How does a small helical protein hold on to a surface that is partly greasy, partly charged and largely made of loops? That was the problem posed by this site on NusG, the bacterial transcription termination and antitermination protein. Nonpolar side chains lay beside acidic ones and stretches of exposed backbone, and any polar group that a binder covered would need a partner to replace its water.

The target sequence was: MSEERDMQWYVVHTYSGHENKVKTTIENTVKNRGMENIIEQVIVPTEDVVTTTKTGKEKMVQRKVFPSYVIVKMEMTDESWYVVRNTKGVTGFVGPGSKPVPLTVDEVRAMGIELPASKIVSGEIDLNPGDTVRVISGAFVDNVGEVEDVNIEKKEVKVYVNAFGRKALVTLGLENIEKI

The starting design, a minibinder of 69 residues, was: QDERFRIRDLFMEAMLNYREYRYTGDERFLRAAMRIVERMRRRYGDFPLYRRYERYFRRIERYYRALQQ

The predicted pose of the binder on its target:
């Protein structure tokens, strides 16, 4: 079953202030119709903000980081589209020409949605032996090297880098490199 | 605190314009996205939150440079 490959993230526009109500309504409809395998997750992105009460105490308040938007992980079908589009408070899917266009992995990450490492590797990496990469974190940051081997299952890559004046074969996480 | 939310508002606006360009080919949207990227870099380039969006902005910039040639 490759259900994760059929699931994508979509941006849904709502009336301002309706984001949580839209989330709850979609979730209830999904449960009532048994559609959990088609509409898996509904997110209203927030950030914790420390604020000072009138009495001078500090408290943590969640503030919506993208007002008027709700993010939905779903398989796009006529039924799932209809459920989301017809939810009270939804004005439509966000996309060019009013078409629902899924977010890319980079866009999902930029919106602050945490992705499993397996999705980052399986969906977005075209990396082969012989490719040139730059190390973007860790002890070898800014080194440029050639890929020797890619292990998708371990999410690791073996890269030849120039370290301390000699060529060294190092094992790096796929999250620590970028293809040039 | 308001800068963090402004940064995210600018990211959303840039992302929406860039996505419109990628699917329609209308260069006005790429230029609009690039104007936002330039403002973001100038005003907020030193903010830690900017790093979250930097890779995405570099992609927009690469398409924009290709358009200028």
């Amino acid at each position: 079953m490759s259900e994760e490959r059929d699931m994508q993230w979509y941006v849904v526009h709502t009336y301002s202030g309706h984001e949580n109500k839209v989330k709850t309504t979609i979730e209830n409809t999904v449960k009532n119709r048994g559609m959990e395998n088609i509409i898996e997750q509904v997110i209203v992105p927030t950030e914790d903000v420390v604020t000072t009460t009138k009495t001078g105490k500090e408290k943590m308040v969640q503030r919506k980081v993208f007002p008027s938007y709700v993010i939905v992980k779903m398989e796009m079908t006529d039924e799932s589209w209809y459920v989301v589009r017809n939810t009270k408070g939804v004005t439509g899917f966000v996309g060019p020409g009013s078409k629902p266009v899924p977010l890319t992995v980079d866009e999902v990450r930029a919106m602050g949605i945490e992705l499993p490492a397996s999705k980052i590797v399986s969906g977005e990496i075209d990396l082969n032996p012989g490719d040139t990469v730059r190390v973007i974190s860790g002890a070898f940051v800014d080194n440029v090297g050639e890929v020797e081997d890619v292990n998708i299952e371990k999410k690791e890559v073996k890269v030849y880098v120039n370290a301390f004046g000699r060529k060294a074969l190092v094992t790096l996480g796929l999250e620590n490199i970028e293809k040039i | 605190q308001d800068e963090r939310f402004r940064i995210r508002d600018l990211f959303m606006e840039a992302m929406l314009n860039y996505r419109e360009y990628r699917y329609t080919g209308d260069e006005r949207f790429l230029r609009a996205a690039m104007r936002i990227v330039e403002r973001m870099r100038r005003r907020y380039g030193d903010f830690p939150l900017y790093r979250r969006y930097e890779r995405y902005f570099r992609r927009i910039e690469r398409y924009y440079r290709a358009l200028q040639q």

All structures and binding effects described here were computed, and none was measured.

The binder presented its first and third helices to the target. On the first, Phe11, Met12 and Met15 covered a nonpolar patch that included the target's Phe66, Leu103 and Met111, while the third faced the target helix bearing Asp106, Glu107 and Ala110. A script chose the edits, and each mutant was built on and compared with the best design so far, which I will call the reference. Edited residues always belong to the binder, and the partners I name for them belong to the target.

We begin with Arg8Gly, in the first helix. The arginine formed a salt bridge with Glu47 and lay against Val65 and Phe66. The modelled interface improved, and this mutant became the reference. Glycine only grazed Val65 and Phe66, and the binder shifted. Its Arg4 lost a salt bridge to Glu47 and its Phe5 left Val49 and Val65, but its Leu16 reached Val94, its Arg19 met Pro96, and its Glu20 hydrogen-bonded to the backbone of Gly97. Removing a long side chain may have let the helix settle closer to that target loop.

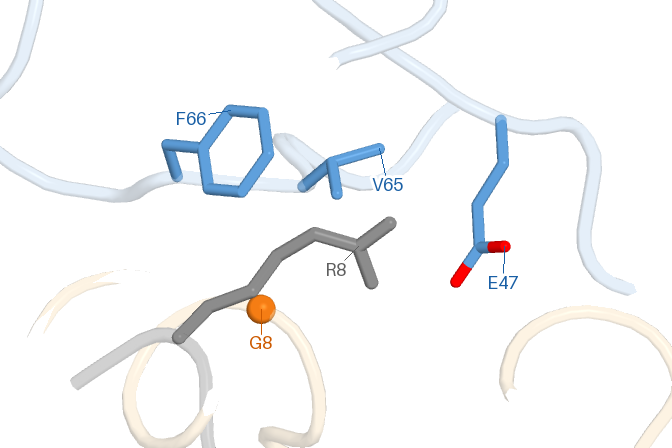
Arg8Gly beside the target's Glu47, Val65 and Phe66, with the old side chain gray, the new one orange and target residues blue, as in all the close-ups. These views use one predicted model apiece and draw its polar contacts as dashes; the description keeps to bonds found in a majority of the models.

Pro48Arg, in the third helix, replaced a proline that had no lasting contact with the target. The mutant scored level with the reference and was set aside. Although the pose moved, the arginine found no steady partner either, which probably explains the indifference.

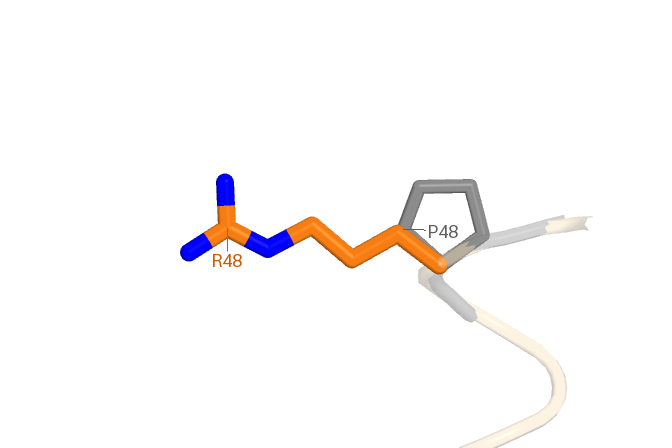
Pro48Arg, with the old binder laid onto the new pose and no target residue near enough to draw.

Phe11Trp enlarged a ring that rested on Phe66, Ala110 and Met111. The result was a poorer predicted binder. Tryptophan touched the same residues, so the contacts alone did not explain it; perhaps the larger ring fitted the space less comfortably.

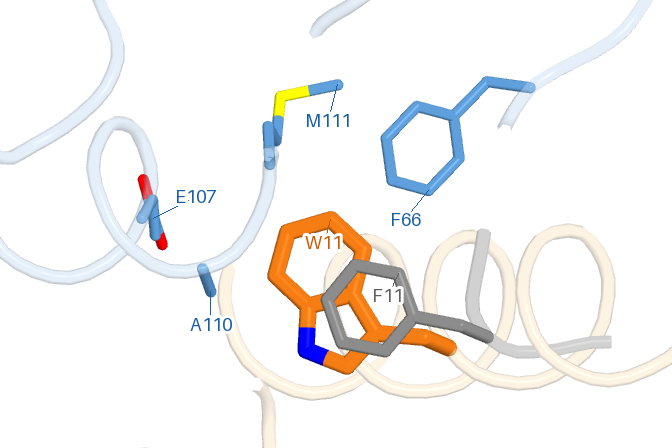
Phe11Trp among the target's Phe66, Glu107, Ala110 and Met111.

Arg52Glu reversed a charge in the third helix, where the arginine leaned on Ala110 and Gly112. The modelled interface deteriorated. The pose shifted, and the glutamate hardly reached Ala110. The end of a target helix typically exposes backbone carbonyls, and a carboxylate, with no hydrogen to donate, would plausibly be a poor neighbor for them.

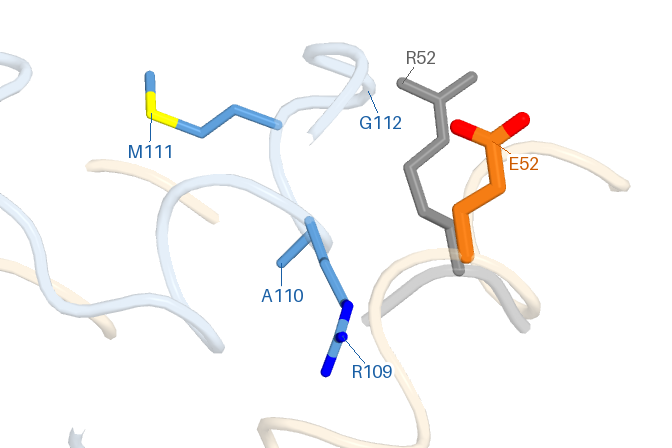
Arg52Glu next to the target's Arg109, Ala110, Met111 and Gly112.

Glu20Tyr took us back to the first helix, to the glutamate that touched Pro96 and hydrogen-bonded to the Gly97 backbone. This mutant scored below the reference. Tyrosine kept the proline contact but lacked the hydrogen bond, and in the shifted pose the binder's Arg19 traded packing on Pro96 for Val101. An aromatic ring against proline apparently could not replace a polar link to the backbone.

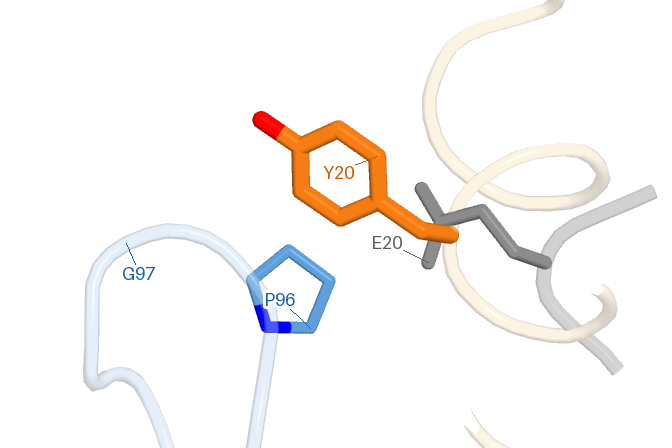
Glu20Tyr beside the target's Pro96 and Gly97.

In Tyr56Lys, the residue being replaced both lay against Glu107 and hydrogen-bonded to it. The mutant was a far poorer predicted binder. It could not be placed on the target with confidence, so there were no new contacts to read. Lysine might seem a natural partner for glutamate, but a flexible chain probably could not supply the flat surface and well-positioned hydroxyl of tyrosine.

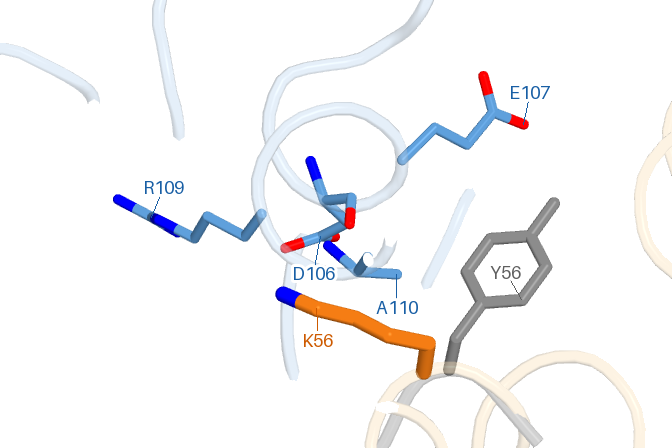
Tyr56Lys, laid onto the reference pose, with the target's Asp106, Glu107, Arg109 and Ala110.

Arg19Leu/Arg59Tyr changed both helices at once. Arg19 touched Pro96, formed a salt bridge with Glu107 and hydrogen-bonded to the backbone of Val101 and Pro102, while Arg59 paired with Asp106. The modelled interface deteriorated sharply, and no reliable pose emerged. Leucine cannot make those polar bonds and tyrosine carries no positive charge, so either edit, or both, could have been responsible.

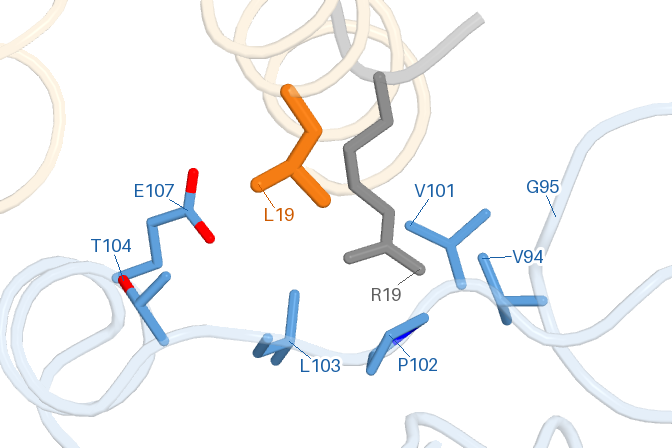
The Arg19Leu edit, with the target's Val94, Gly95, Val101, Pro102, Leu103, Thr104 and Glu107.

Met12Phe put a ring where a methionine in the first helix had contacted Phe66 and Tyr69. It scored below the reference. The phenylalanine kept those neighbors and added the target's Val11 and Met111. The binder also moved, gaining a hydrogen bond from its Arg55 to the Pro129 backbone and a salt bridge from its Arg59 to Glu148. However, its Leu16 lost Val94 and its Glu20 lost Gly97. The rigid ring may have levered the helix off that loop, at a cost the new contacts did not repay.

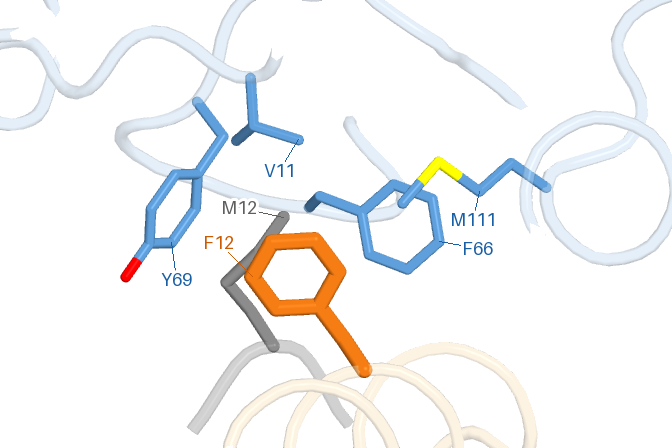
Met12Phe among the target's Val11, Phe66, Tyr69 and Met111.

Arg6Phe altered a loop residue near the binder's amino terminus that had no regular partner. Predicted binding was essentially unchanged, and the reference stayed. The pose shifted, but the phenylalanine remained unengaged, presumably because it lay outside the working interface.

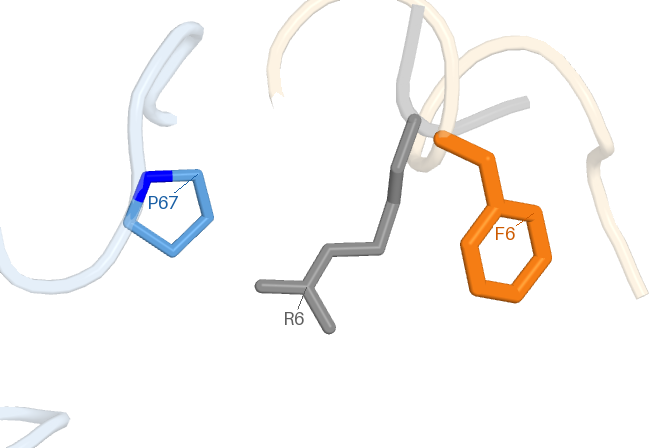
Arg6Phe with the target's Pro67.

Arg52Gln/Tyr53Phe edited adjacent residues in the third helix: the arginine touching Ala110 and Gly112, and a tyrosine touching Ala110. This was a better predicted binder, and both edits were carried forward. Gln52 hydrogen-bonded to the Ala110 backbone, and Phe53 reached Phe66 as well as Ala110. The binder's Leu49 also came against Val65, and its Tyr56 against Ala110. An amide can donate a hydrogen bond where the earlier glutamate could not, and dropping a hydroxyl may suit a nonpolar patch, but neither edit was tested alone.

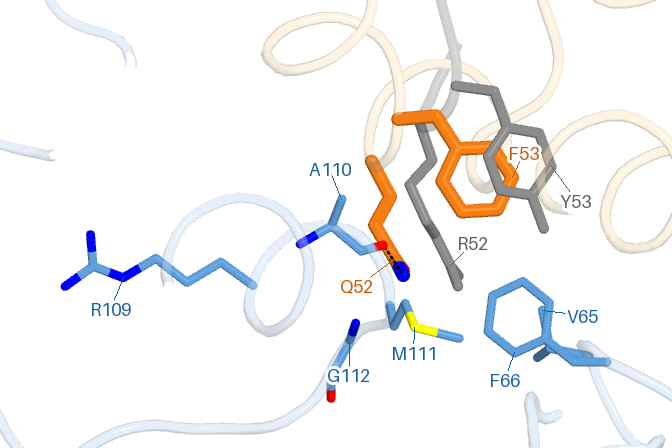
Arg52Gln/Tyr53Phe with the target's Val65, Phe66, Arg109, Ala110, Met111 and Gly112.

Asp2Ser removed a charge from the amino-terminal loop, at a position with no persistent target contact. It scored about the same as the new reference and was not kept. The serine was equally uninvolved, so there was probably little to gain or lose.

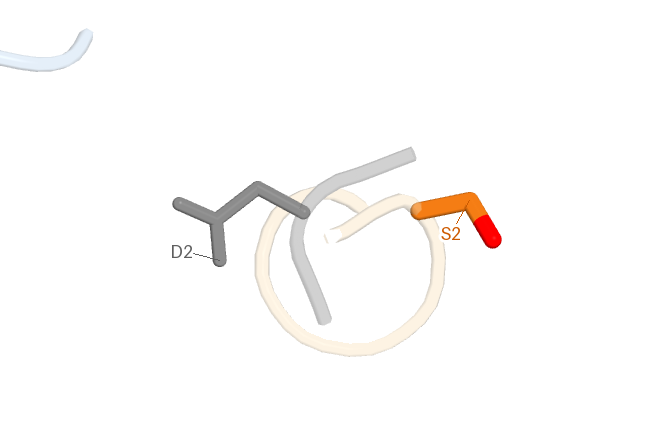
Asp2Ser, with the old binder laid onto the new pose and no target residue within drawing range.

Leu49Met exchanged the leucine that now rested on Val65 for a more flexible side chain. The modelled interface held steady, and leucine stayed. Methionine touched Glu47 as well as Val65, while the binder's Phe11 lost Met111, and these changes may have roughly cancelled.

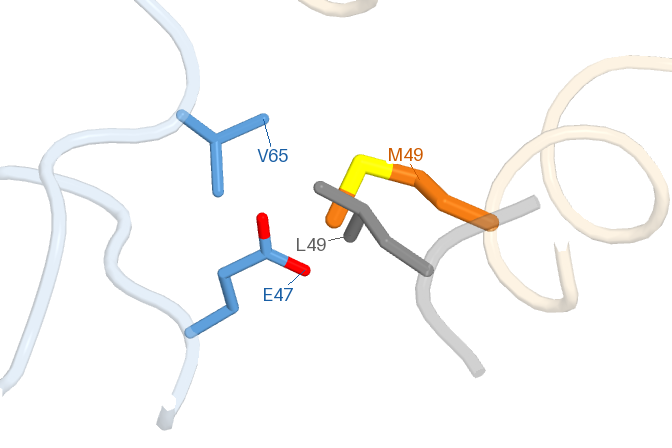
Leu49Met beside the target's Glu47 and Val65.

Asp9Leu/Arg59Tyr combined edits in the two helices. Asp9 only skimmed Val65 and Pro67, whereas Arg59, in this reference, formed salt bridges with Asp106 and Glu146. The mutant scored far below the reference, with no trustworthy placement on the target. Arg59Tyr had now appeared in two such mutants, which cast suspicion on the loss of that arginine, though the leucine could also have contributed.

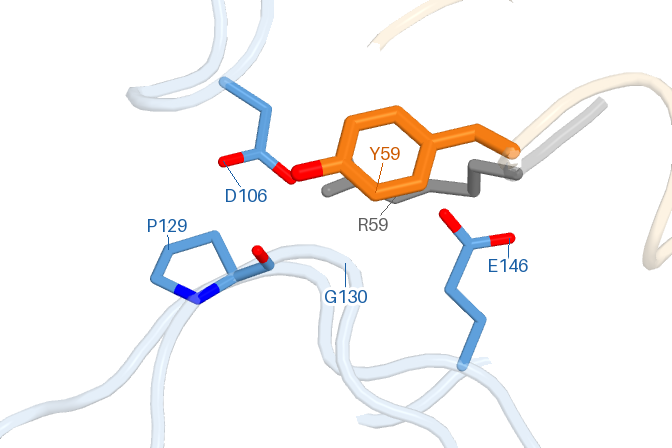
The Arg59Tyr edit, laid onto the reference pose, with the target's Asp106, Pro129, Gly130 and Glu146.

Leu16Ile moved a branch point in the first-helix side chain that contacted Val94. The modelled interface improved, and this mutant took over as the reference. Isoleucine still touched Val94, and the only new feature was that the binder's Arg55 came near the like-charged Arg109, hardly a benefit. The contacts did not account for the gain, although a closer match of shape was possible.

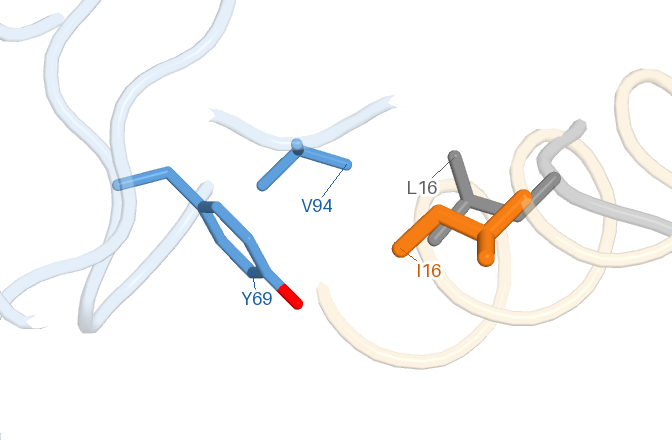
Leu16Ile with the target's Tyr69 and Val94.

Asp9Ala/Arg59Lys trimmed the aspartate that brushed Val65 and Pro67 and swapped the arginine paired with Asp106 for another cation. It was a much poorer predicted binder, and its pose was too uncertain to interpret. If position 59 was the cause, positive charge alone was insufficient, and the reach or bonding geometry of arginine mattered. Yet both mutants lacking Asp9 had also fared very badly, so the two positions could not be disentangled.

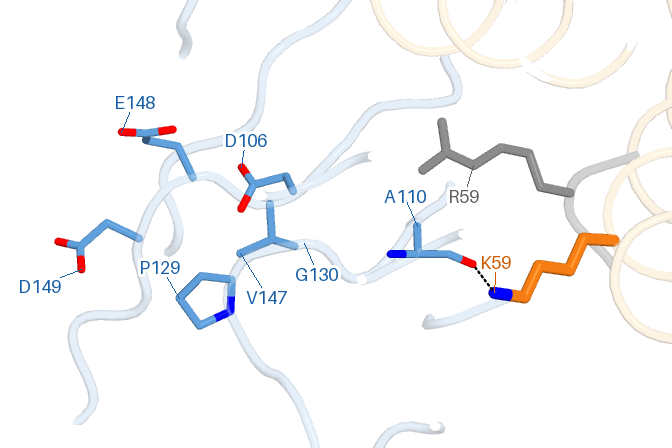
The Arg59Lys edit, with the target's Asp106, Ala110, Pro129, Gly130, Val147, Glu148 and Asp149.

The best design overall therefore carried Arg8Gly/Leu16Ile/Arg52Gln/Tyr53Phe. It was a far better predicted binder than the starting design, and its interface was modelled with confidence.

Its sequence was: QDERFRIGDLFMEAMINYREYRYTGDERFLRAAMRIVERMRRRYGDFPLYRQFERYFRRIERYYRALQQ

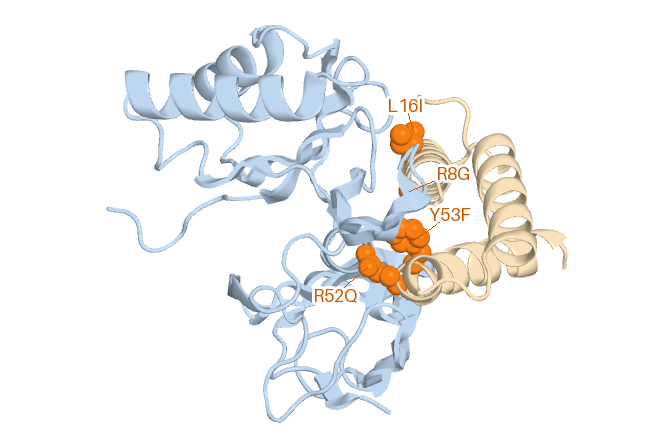
The whole final complex, with the target pale blue, the binder pale orange and the side chains that differ from the start as orange spheres.

So what did this target want from a binder? The predictions favored a nonpolar core of moderate size: the binder's Phe11, Met12 and Met15 over the target's Phe66, Tyr69, Leu103 and Met111, flanked by Ile16 on Val94 and by leucine or methionine at 49 on Val65. Glycine was preferred to arginine at 8, and Gln52 with Phe53 was favored as a pair around the target's Ala110.

Around that core, the favored designs kept specific polar links: Glu20 to the target's Gly97 backbone, Tyr56 to Glu107, Arg19 to Glu107 and the Val101 and Pro102 backbone, and Arg59 to Asp106, although these arginines were only ever replaced alongside another edit. The edits at binder positions 2, 6 and 48 made little difference. The predictions argued against bulkier rings at 11 and 12, tyrosine at 20, glutamate at 52 and lysine at 56, and for caution in replacing Asp9, Arg19 or Arg59.